# Shaping a minibinder against mouse Prolactin-8A8

The surface this binder covers on mouse Prolactin-8A8 joins two stretches of the target's chain. One offers leucines, alanines and other nonpolar residues, bordered by positive charges. The other presents a phenylalanine among several serines. The binder is a helical protein of 64 residues that meets them mainly through its second and fourth helices.

Target sequence: IPACMAEKSGCWNPRMETFDSAIRKAETLRTVSKQFYVELYHNQFSSGKFATLTSKLVRRDEIVFRAASHCHSTLTNPPNKGIQYITIEIPEYLKTLINYVGAWISPLFHLVIELSAMKDVPETILSKAKEIEENNRQILRDLRWIITEVYPTSKKKEIFPSWELLSFLKSSSRNSKFLAMFNLSHCLEYDTQFFLFHLRILKCRITGKDC

Starting binder: MSEIQKEIKEEIKSLSPKEQYFVGLIFLVKGDDLDDEYMLFIIRYIKKNSSNEAIQELIEKLLD

Modelled complex:
């Protein structure tokens, strides 16, 4: 017997705290990801490389724009149209969000490592990367708890898509690292907003609260 | 539209999504510095050499 089937039920009550915790972490994640994005554009460490790449987007055609805006997280196929948010089964929605935040585990882990190894990295950039990595990891932990508690019989296979530019981030080529960080910062800024949106919808559907 | 520009468009359509992604990255990095002949060469190179290592080596060369 599932612990709770009702999208509008209060049967979730002991688990509201885990959802609230995940939402608070996701709010922090979104805020710091935006700050990280802005800092990379303004700090001398990165701003020259970022400005150069941005100026090339002004001349964009479709293939360039698609590549510049591509985020590996889209491979998790999250709901992206209004009716889909309602019609997707809740365990499947949870699994999708787990894969979505899970897609960031490896890129963020390596981001912290690579930034830590760079002698000229500002503390303001490194500290934000560390906070982002930690919050993403803790959100994944919270979602794993939620699916285990709410849907204990649900099949829990996790498939985290690979980030295409991970090897560029890890490269000895400094320009390669900045190309990777350019994509990462853009995708992360977008993904953390989109993830928070989904998490709030999911909480509403599971608990009936904060709709 | 020139014959070569038409050929470029057709070759891009024949690429897999992964290949299109990397061609797009190369054009982002170097686009206006490449003439149409070299753009076509790059598209065909990516089609033949779709390993991540080959593509990364090319992009790093173009970045430097």
């Amino acid at each position: 017997i599932p612990a709770c089937m009702a999208e509008k039920s209060g049967c979730w009550n002991p688990r509201m705290e885990t959802f609230d915790s995940a939402i608070r972490k996701a709010e922090t994640l979104r805020t710091v990801s935006k700050q990280f994005y802005v800092e990379l554009y303004h700090n001398q460490f990165s701003s020259g490389k970022f400005a150069t790449l941005t100026s090339k987007l002004v001349r964009r055609d479709e293939i360039v724009f698609r590549a510049a805006s591509h985020c590996h997280s889209t491979l998790t196929n999250p709901p992206n149209k209004g009716i889909q948010y309602i019609t997707i089964e809740i365990p499947e929605y949870l699994k999708t969000l787990i894969n979505y935040v899970g897609a960031w585990i490896s890129p963020l882990f390596h981001l912290v490592i690579e930034l830590s190894a760079m002698k000229d990295v500002p503390e303001t950039i490194l500290s934000k990367a560390k906070e982002i990595e930690e919050n993403n990891r803790q959100i994944l932990r919270d979602l794993r708890w939620i699916i285990t508690e709410v849907y204990p019989t649900s099949k829990k296979k996790e498939i985290f898509p690979s980030w295409e530019l991970l090897s560029f981030l890890k490269s000895s080529s400094r320009n390669s690292k900045f190309l990777a960080m350019f994509n990462l910062s853009h995708c992360l800024e977008y993904d953390t907003q989109f993830f928070l949106f989904h998490l709030r919808i999911l909480k509403c559907r599971i608990t009936g609260k904060d709709c | 539209m020139s014959e070569i520009q038409k050929e470029i468009k057709e070759e891009i359509k024949s690429l897999s999504p992964k290949e299109q992604y990397f061609v797009g990255l190369i054009f982002l990095v170097k686009g206006d510095d490449l003439d149409d002949e070299y753009m076509l060469f790059i598209i065909r190179y990516i089609k033949k050499n779709s390993s991540n290592e080959a593509i990364q080596e090319l992009i790093e060369k173009l970045l430097d």

Every structure and binding effect described here is computed, not measured. Each variant is built on the best design so far, called the template, and compared with it. All swaps are in the binder.

## Helix 4 and the serine patch

The first variant has threonine in place of Ser2, asparagine in place of Ser50 and isoleucine in place of Gln56, and predicted affinity falls. The first two sit in loops without lasting target contact. Ile56 still touches target Phe168 but cannot make glutamine's hydrogen bonds to target Ser167, and binder Glu60 loses its bond to target Ser176. Those polar losses may explain the drop.

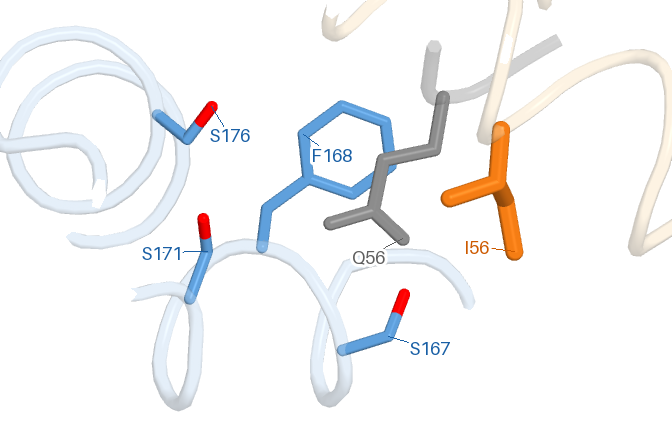
Isoleucine (orange) in place of Gln56 (gray), with target Ser167, Phe168, Ser171 and Ser176 in blue. In every panel, a dashed line is a polar contact in that particular model; the discussion ignores those that don't recur across predictions.

## Along helix 2

With methionine in place of Gly24 and glutamine in place of Asp32, predicted affinity falls sharply. No reliable bound structure emerges. In the template, Gly24 grazes target Ile63, Val64 and Ala67, while Asp32 forms a salt bridge with target Arg59, so crowding and a lost charge are both plausible causes.

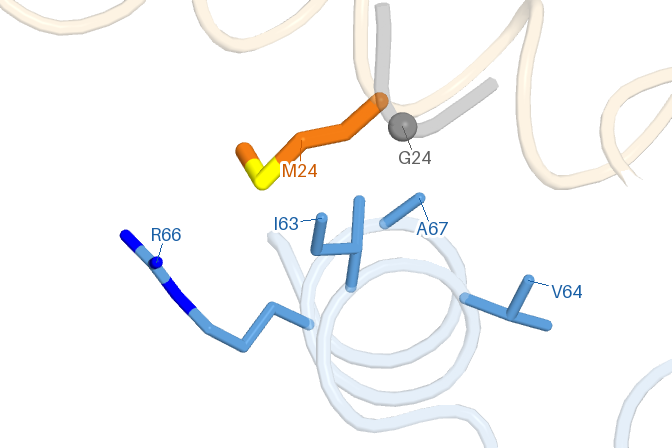
Methionine in place of Gly24, beside target Ile63, Val64, Arg66 and Ala67.

Tryptophan in place of both Val23 and Val29 also brings a steep fall in predicted affinity, leaving the binder's placement uncertain. The valines rest against target Ile63 and Leu179 respectively, where large rings may not fit.

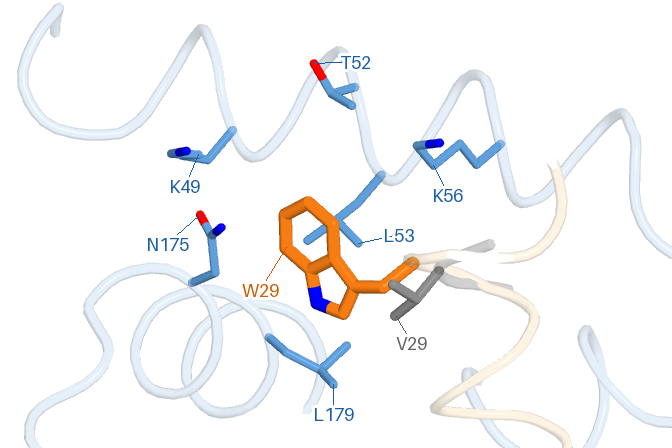
Tryptophan in place of Val29, near target Leu53, Lys56 and Leu179.

## Around target Phe168 and His70

Next come tyrosine in place of Phe22, proline in place of Asn52 and isoleucine in place of Gln56. Predicted affinity rises, and this becomes the template. Binder Tyr22 and Ile55 now lean on target Phe168, and Pro52 brushes it. Ile56 trades hydrogen bonds for broader packing that reaches target Ser171 and Ser176. The same isoleucine appears in the unsuccessful first variant, so its value may depend on its neighbors.

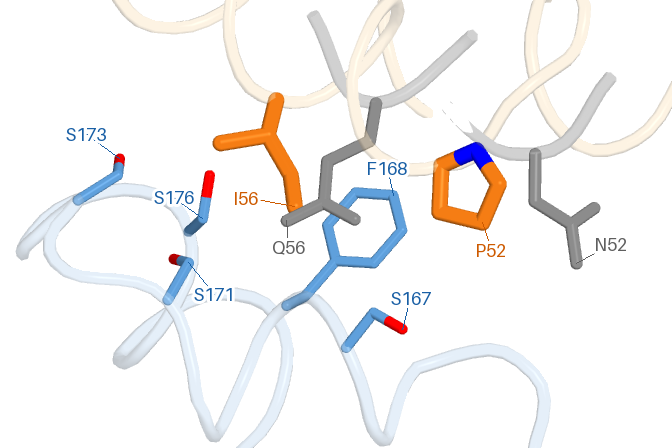
Isoleucine in place of Gln56 and proline in place of Asn52, with target Phe168 and nearby serines.

Phenylalanine in place of Tyr21, valine in place of Ile26 and arginine in place of Lys61 raise predicted affinity slightly, and all three join the template. Phe21 keeps tyrosine's contacts with target Ala67, His70, Glu164 and Leu165, suggesting the hydroxyl is dispensable. The other two make no lasting target contact, and the gain has no evident source.

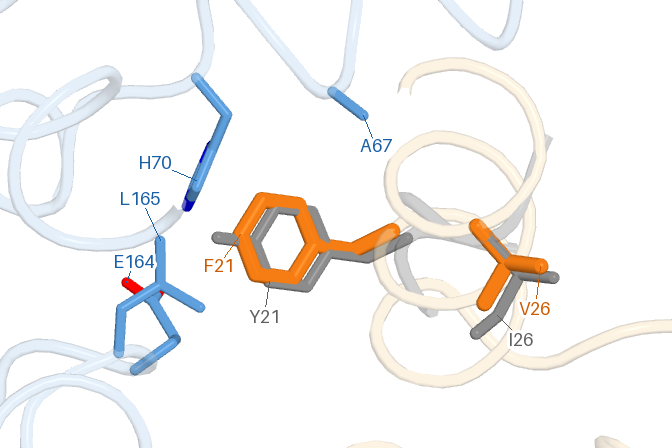
Phenylalanine in place of Tyr21 and valine in place of Ile26, with target Ala67, His70, Glu164 and Leu165.

Glutamate in place of Tyr38, glutamine in place of Met39 and valine in place of Ile55 leave predicted affinity about level, so the template stays. The first two, on helix 3, hardly engage the target, and valine touches target Phe168 as isoleucine does.

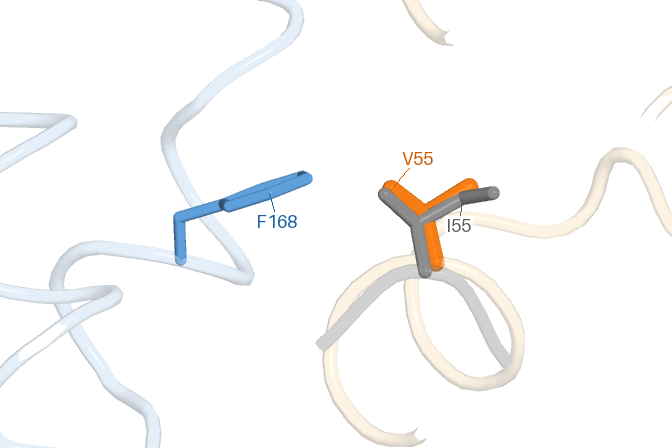
Valine in place of Ile55, beside target Phe168.

## The facing sides of helices 2 and 4

With phenylalanine in place of both Leu28 and Ile56, predicted affinity falls a long way. Phe28 keeps leucine's contacts with target Leu53, Leu57 and Val64 and adds others, but Phe56 loses target Ser176, and binder Tyr22, Val23 and Leu25 each lose packing. The bulkier rings may push their neighbors out of position.

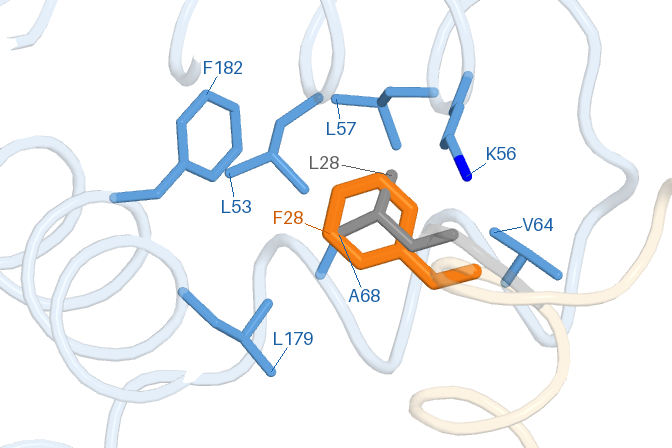
Phenylalanine in place of Leu28, among target Leu53, Leu57, Val64, Leu179 and Phe182.

Leucine in place of Phe21, threonine in place of Ile55 and asparagine in place of Ile56 lower predicted affinity greatly. Leu21 no longer reaches target Leu165. Thr55 and Asn56 still touch target Phe168, but polar groups are probably poorer partners for that ring, even with a new hydrogen bond from Asn56 to target Ser176.

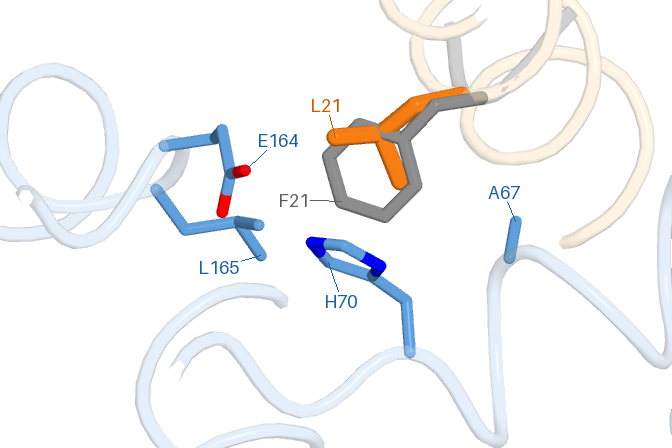
Leucine in place of Phe21, with target Ala67, His70, Glu164 and Leu165.

Another variant puts glutamate in place of both Gly24 and Ile56, and glutamine in place of Phe27. Predicted affinity plunges, and the complex cannot be modelled with confidence. Phe27 only skims the target in the template, while the other two swaps would put charges beside nonpolar groups, a likely cost.

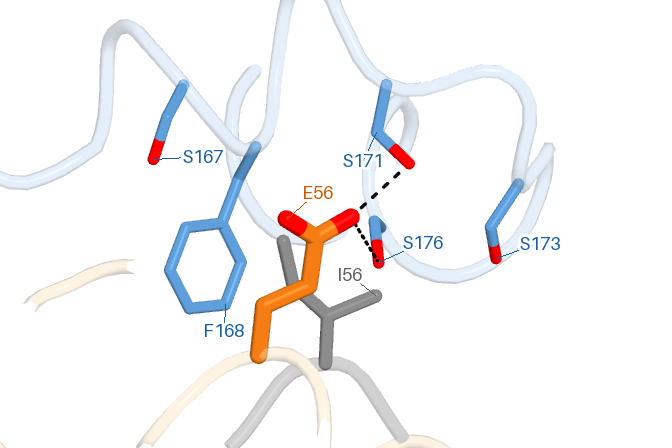
Glutamate in place of Ile56, near target Phe168 and the surrounding serines.

## Beside target Ile63 and Ala67

Threonine in place of Gly24 and isoleucine in place of Leu25 cause a large fall in predicted affinity. Thr24 settles against target Val64, Ala67 and Ala68, but Ile25 loosens leucine's hold on target Ala67 and Leu179. Binder Ile12 and Val23 also leave target Ile63. Branching so near the backbone may keep the helix from seating properly.

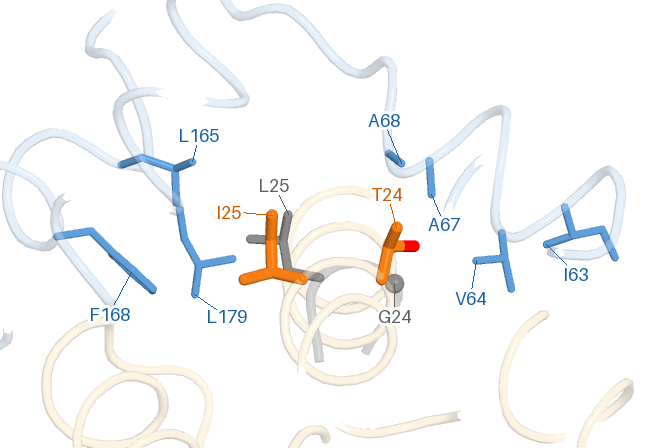
Threonine in place of Gly24 and isoleucine in place of Leu25, with target Val64, Ala67, Ala68 and Leu179.

With phenylalanine in place of Tyr22, aspartate in place of Gly24 and aspartate in place of Glu37, predicted affinity falls. Phe22 retains target Phe168, and position 37 stays off the interface. Asp24 gains a salt bridge to target Arg66, yet its neighbors lose packing against target Ile63 and Ala67. Glycine's lack of a side chain may be what permits a close fit.

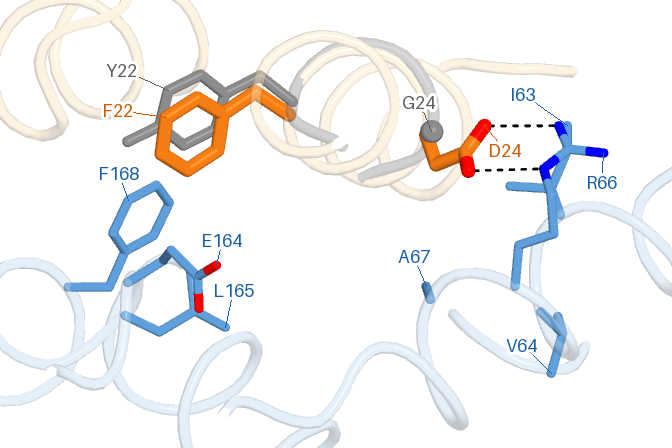
Phenylalanine in place of Tyr22 and aspartate in place of Gly24, with target Ile63, Arg66, Ala67 and Phe168.

## Near target Ser167 and Lys56

Asparagine in place of Pro52, phenylalanine in place of Ile55 and glutamine in place of Ile56 send predicted affinity far down. Gln56 recovers its hydrogen bonds to target Ser167 but gives up packing against target Ser171 and Ser176. Phe55 touches target Phe168 while binder Tyr22 lets go of it. The restored bonds apparently do not repay the lost packing.

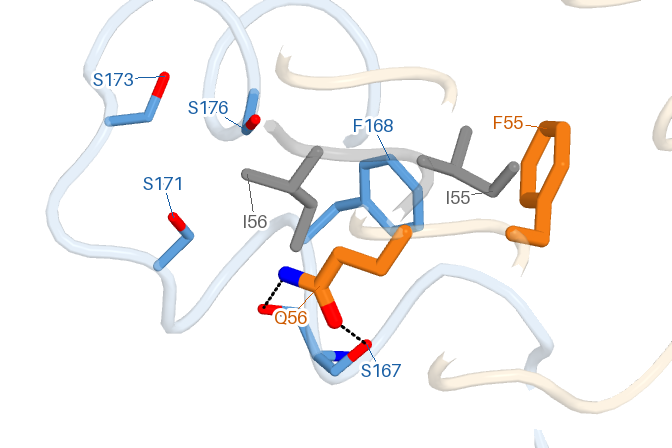
Glutamine in place of Ile56 and phenylalanine in place of Ile55, with target Ser167, Phe168, Ser171 and Ser176.

Given glutamine in place of Lys30 and threonine in place of Ile56, predicted affinity again falls steeply. Gln30 loses a faint contact with target Lys56. The smaller, more polar Thr56 hydrogen-bonds to target Ser167 but covers less of the serine patch, and binder Tyr22 and Leu25 lose packing too.

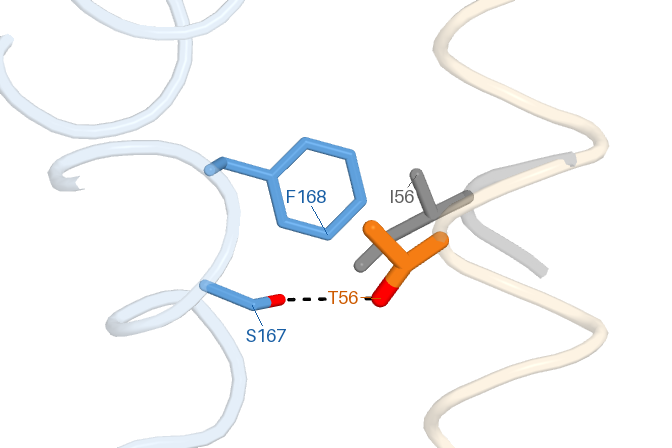
Threonine in place of Ile56 beside target Ser167 and Phe168, with the old binder overlaid on the new pose.

Glutamate in place of Lys9, phenylalanine in place of Leu15 and serine in place of Lys30 leave predicted affinity essentially unchanged, and none is kept. The first two lack stable target contacts. Ser30's backbone gains a hydrogen bond to target Lys56 while binder Asp32 loses its salt bridge to target Arg59, possibly an even trade.

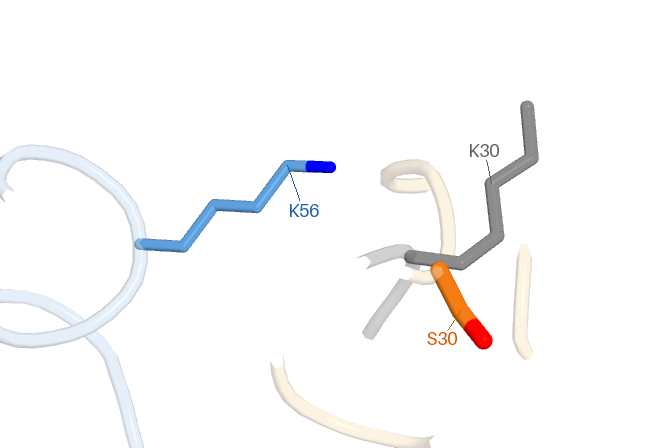
Serine in place of Lys30, beside target Lys56.

Combining phenylalanine in place of Tyr22, serine in place of Pro52 and glutamine in place of Ile56 makes predicted affinity fall heavily. Ser52 hydrogen-bonds to the backbone of target Glu164, and Gln56 to target Ser167 and Ser171. However, Phe22 leaves target Phe168, and helix 2 loses packing against target Ile63 and Ala67, which seems to matter more.

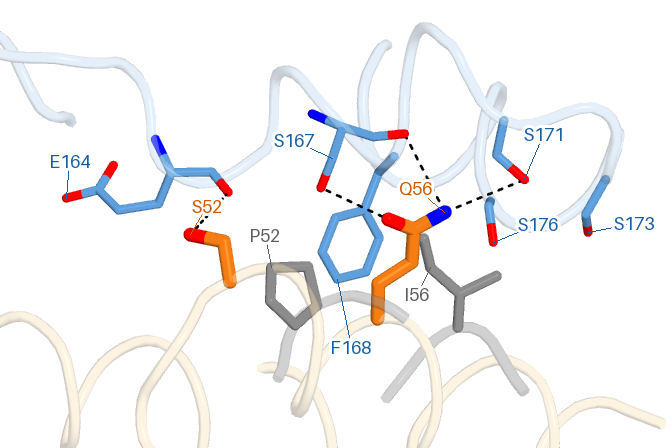
Glutamine in place of Ile56 and serine in place of Pro52, with target Glu164, Ser167, Phe168 and Ser171.

With asparagine in place of Ser50 and valine in place of Ile55, predicted affinity rises slightly, and both are kept. Asn50 stays off the target, and Val55 preserves the contact with target Phe168. Binder Leu25 now reaches that ring too, while Asp32 switches its salt bridge from target Arg59 to target Lys56. These indirect shifts may help, though neither swap can be credited alone.

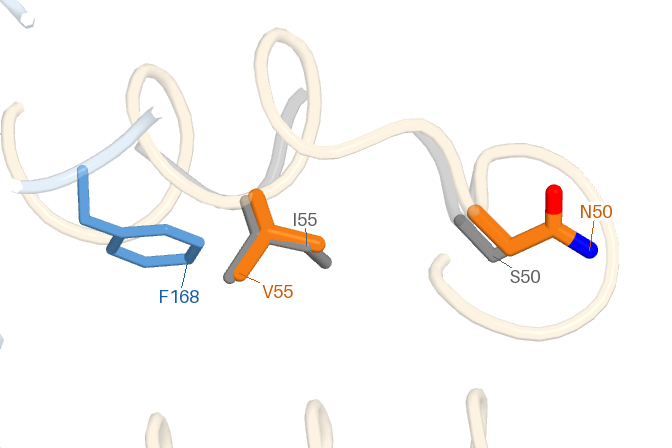
Valine in place of Ile55 and asparagine in place of Ser50, with target Phe168.

## The whole interface

That variant is the best overall, with a confidently modelled interface and predicted affinity far above the starting binder's. It carries forward Phe21, Tyr22, Val26, Asn50, Pro52, Val55, Ile56 and Arg61.

Final binder: MSEIQKEIKEEIKSLSPKEQFYVGLVFLVKGDDLDDEYMLFIIRYIKKNNSPEAVIELIERLLD

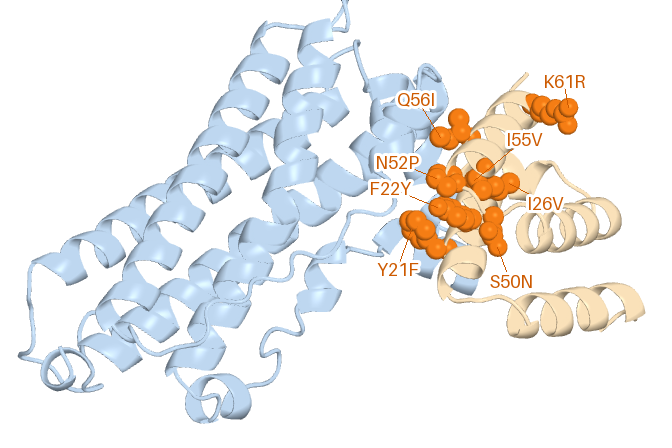
The final complex, with the target pale blue, the binder pale orange and side chains that differ from the start as orange spheres.

The predictions favor a close, largely nonpolar fit along binder helix 2: an aromatic ring at 21 against target His70 and Leu165, glycine at 24, valines at 23 and 29, and leucines at 25 and 28. At the edge, binder Asp32 pairs with a positive target residue.

Around target Phe168, they favor binder Tyr22 together with Pro52, valine or isoleucine at 55, and isoleucine at 56. Binder Glu60 supplies a hydrogen bond to the serine patch.

They argue against adding a side chain at binder position 24, placing large rings at 23, 28, 29 or 56, and making 56 polar once its neighbors are packed. These swaps all come in combinations, so each preference is an inference. Across the variants, an added hydrogen bond or salt bridge seldom makes up for disturbed packing.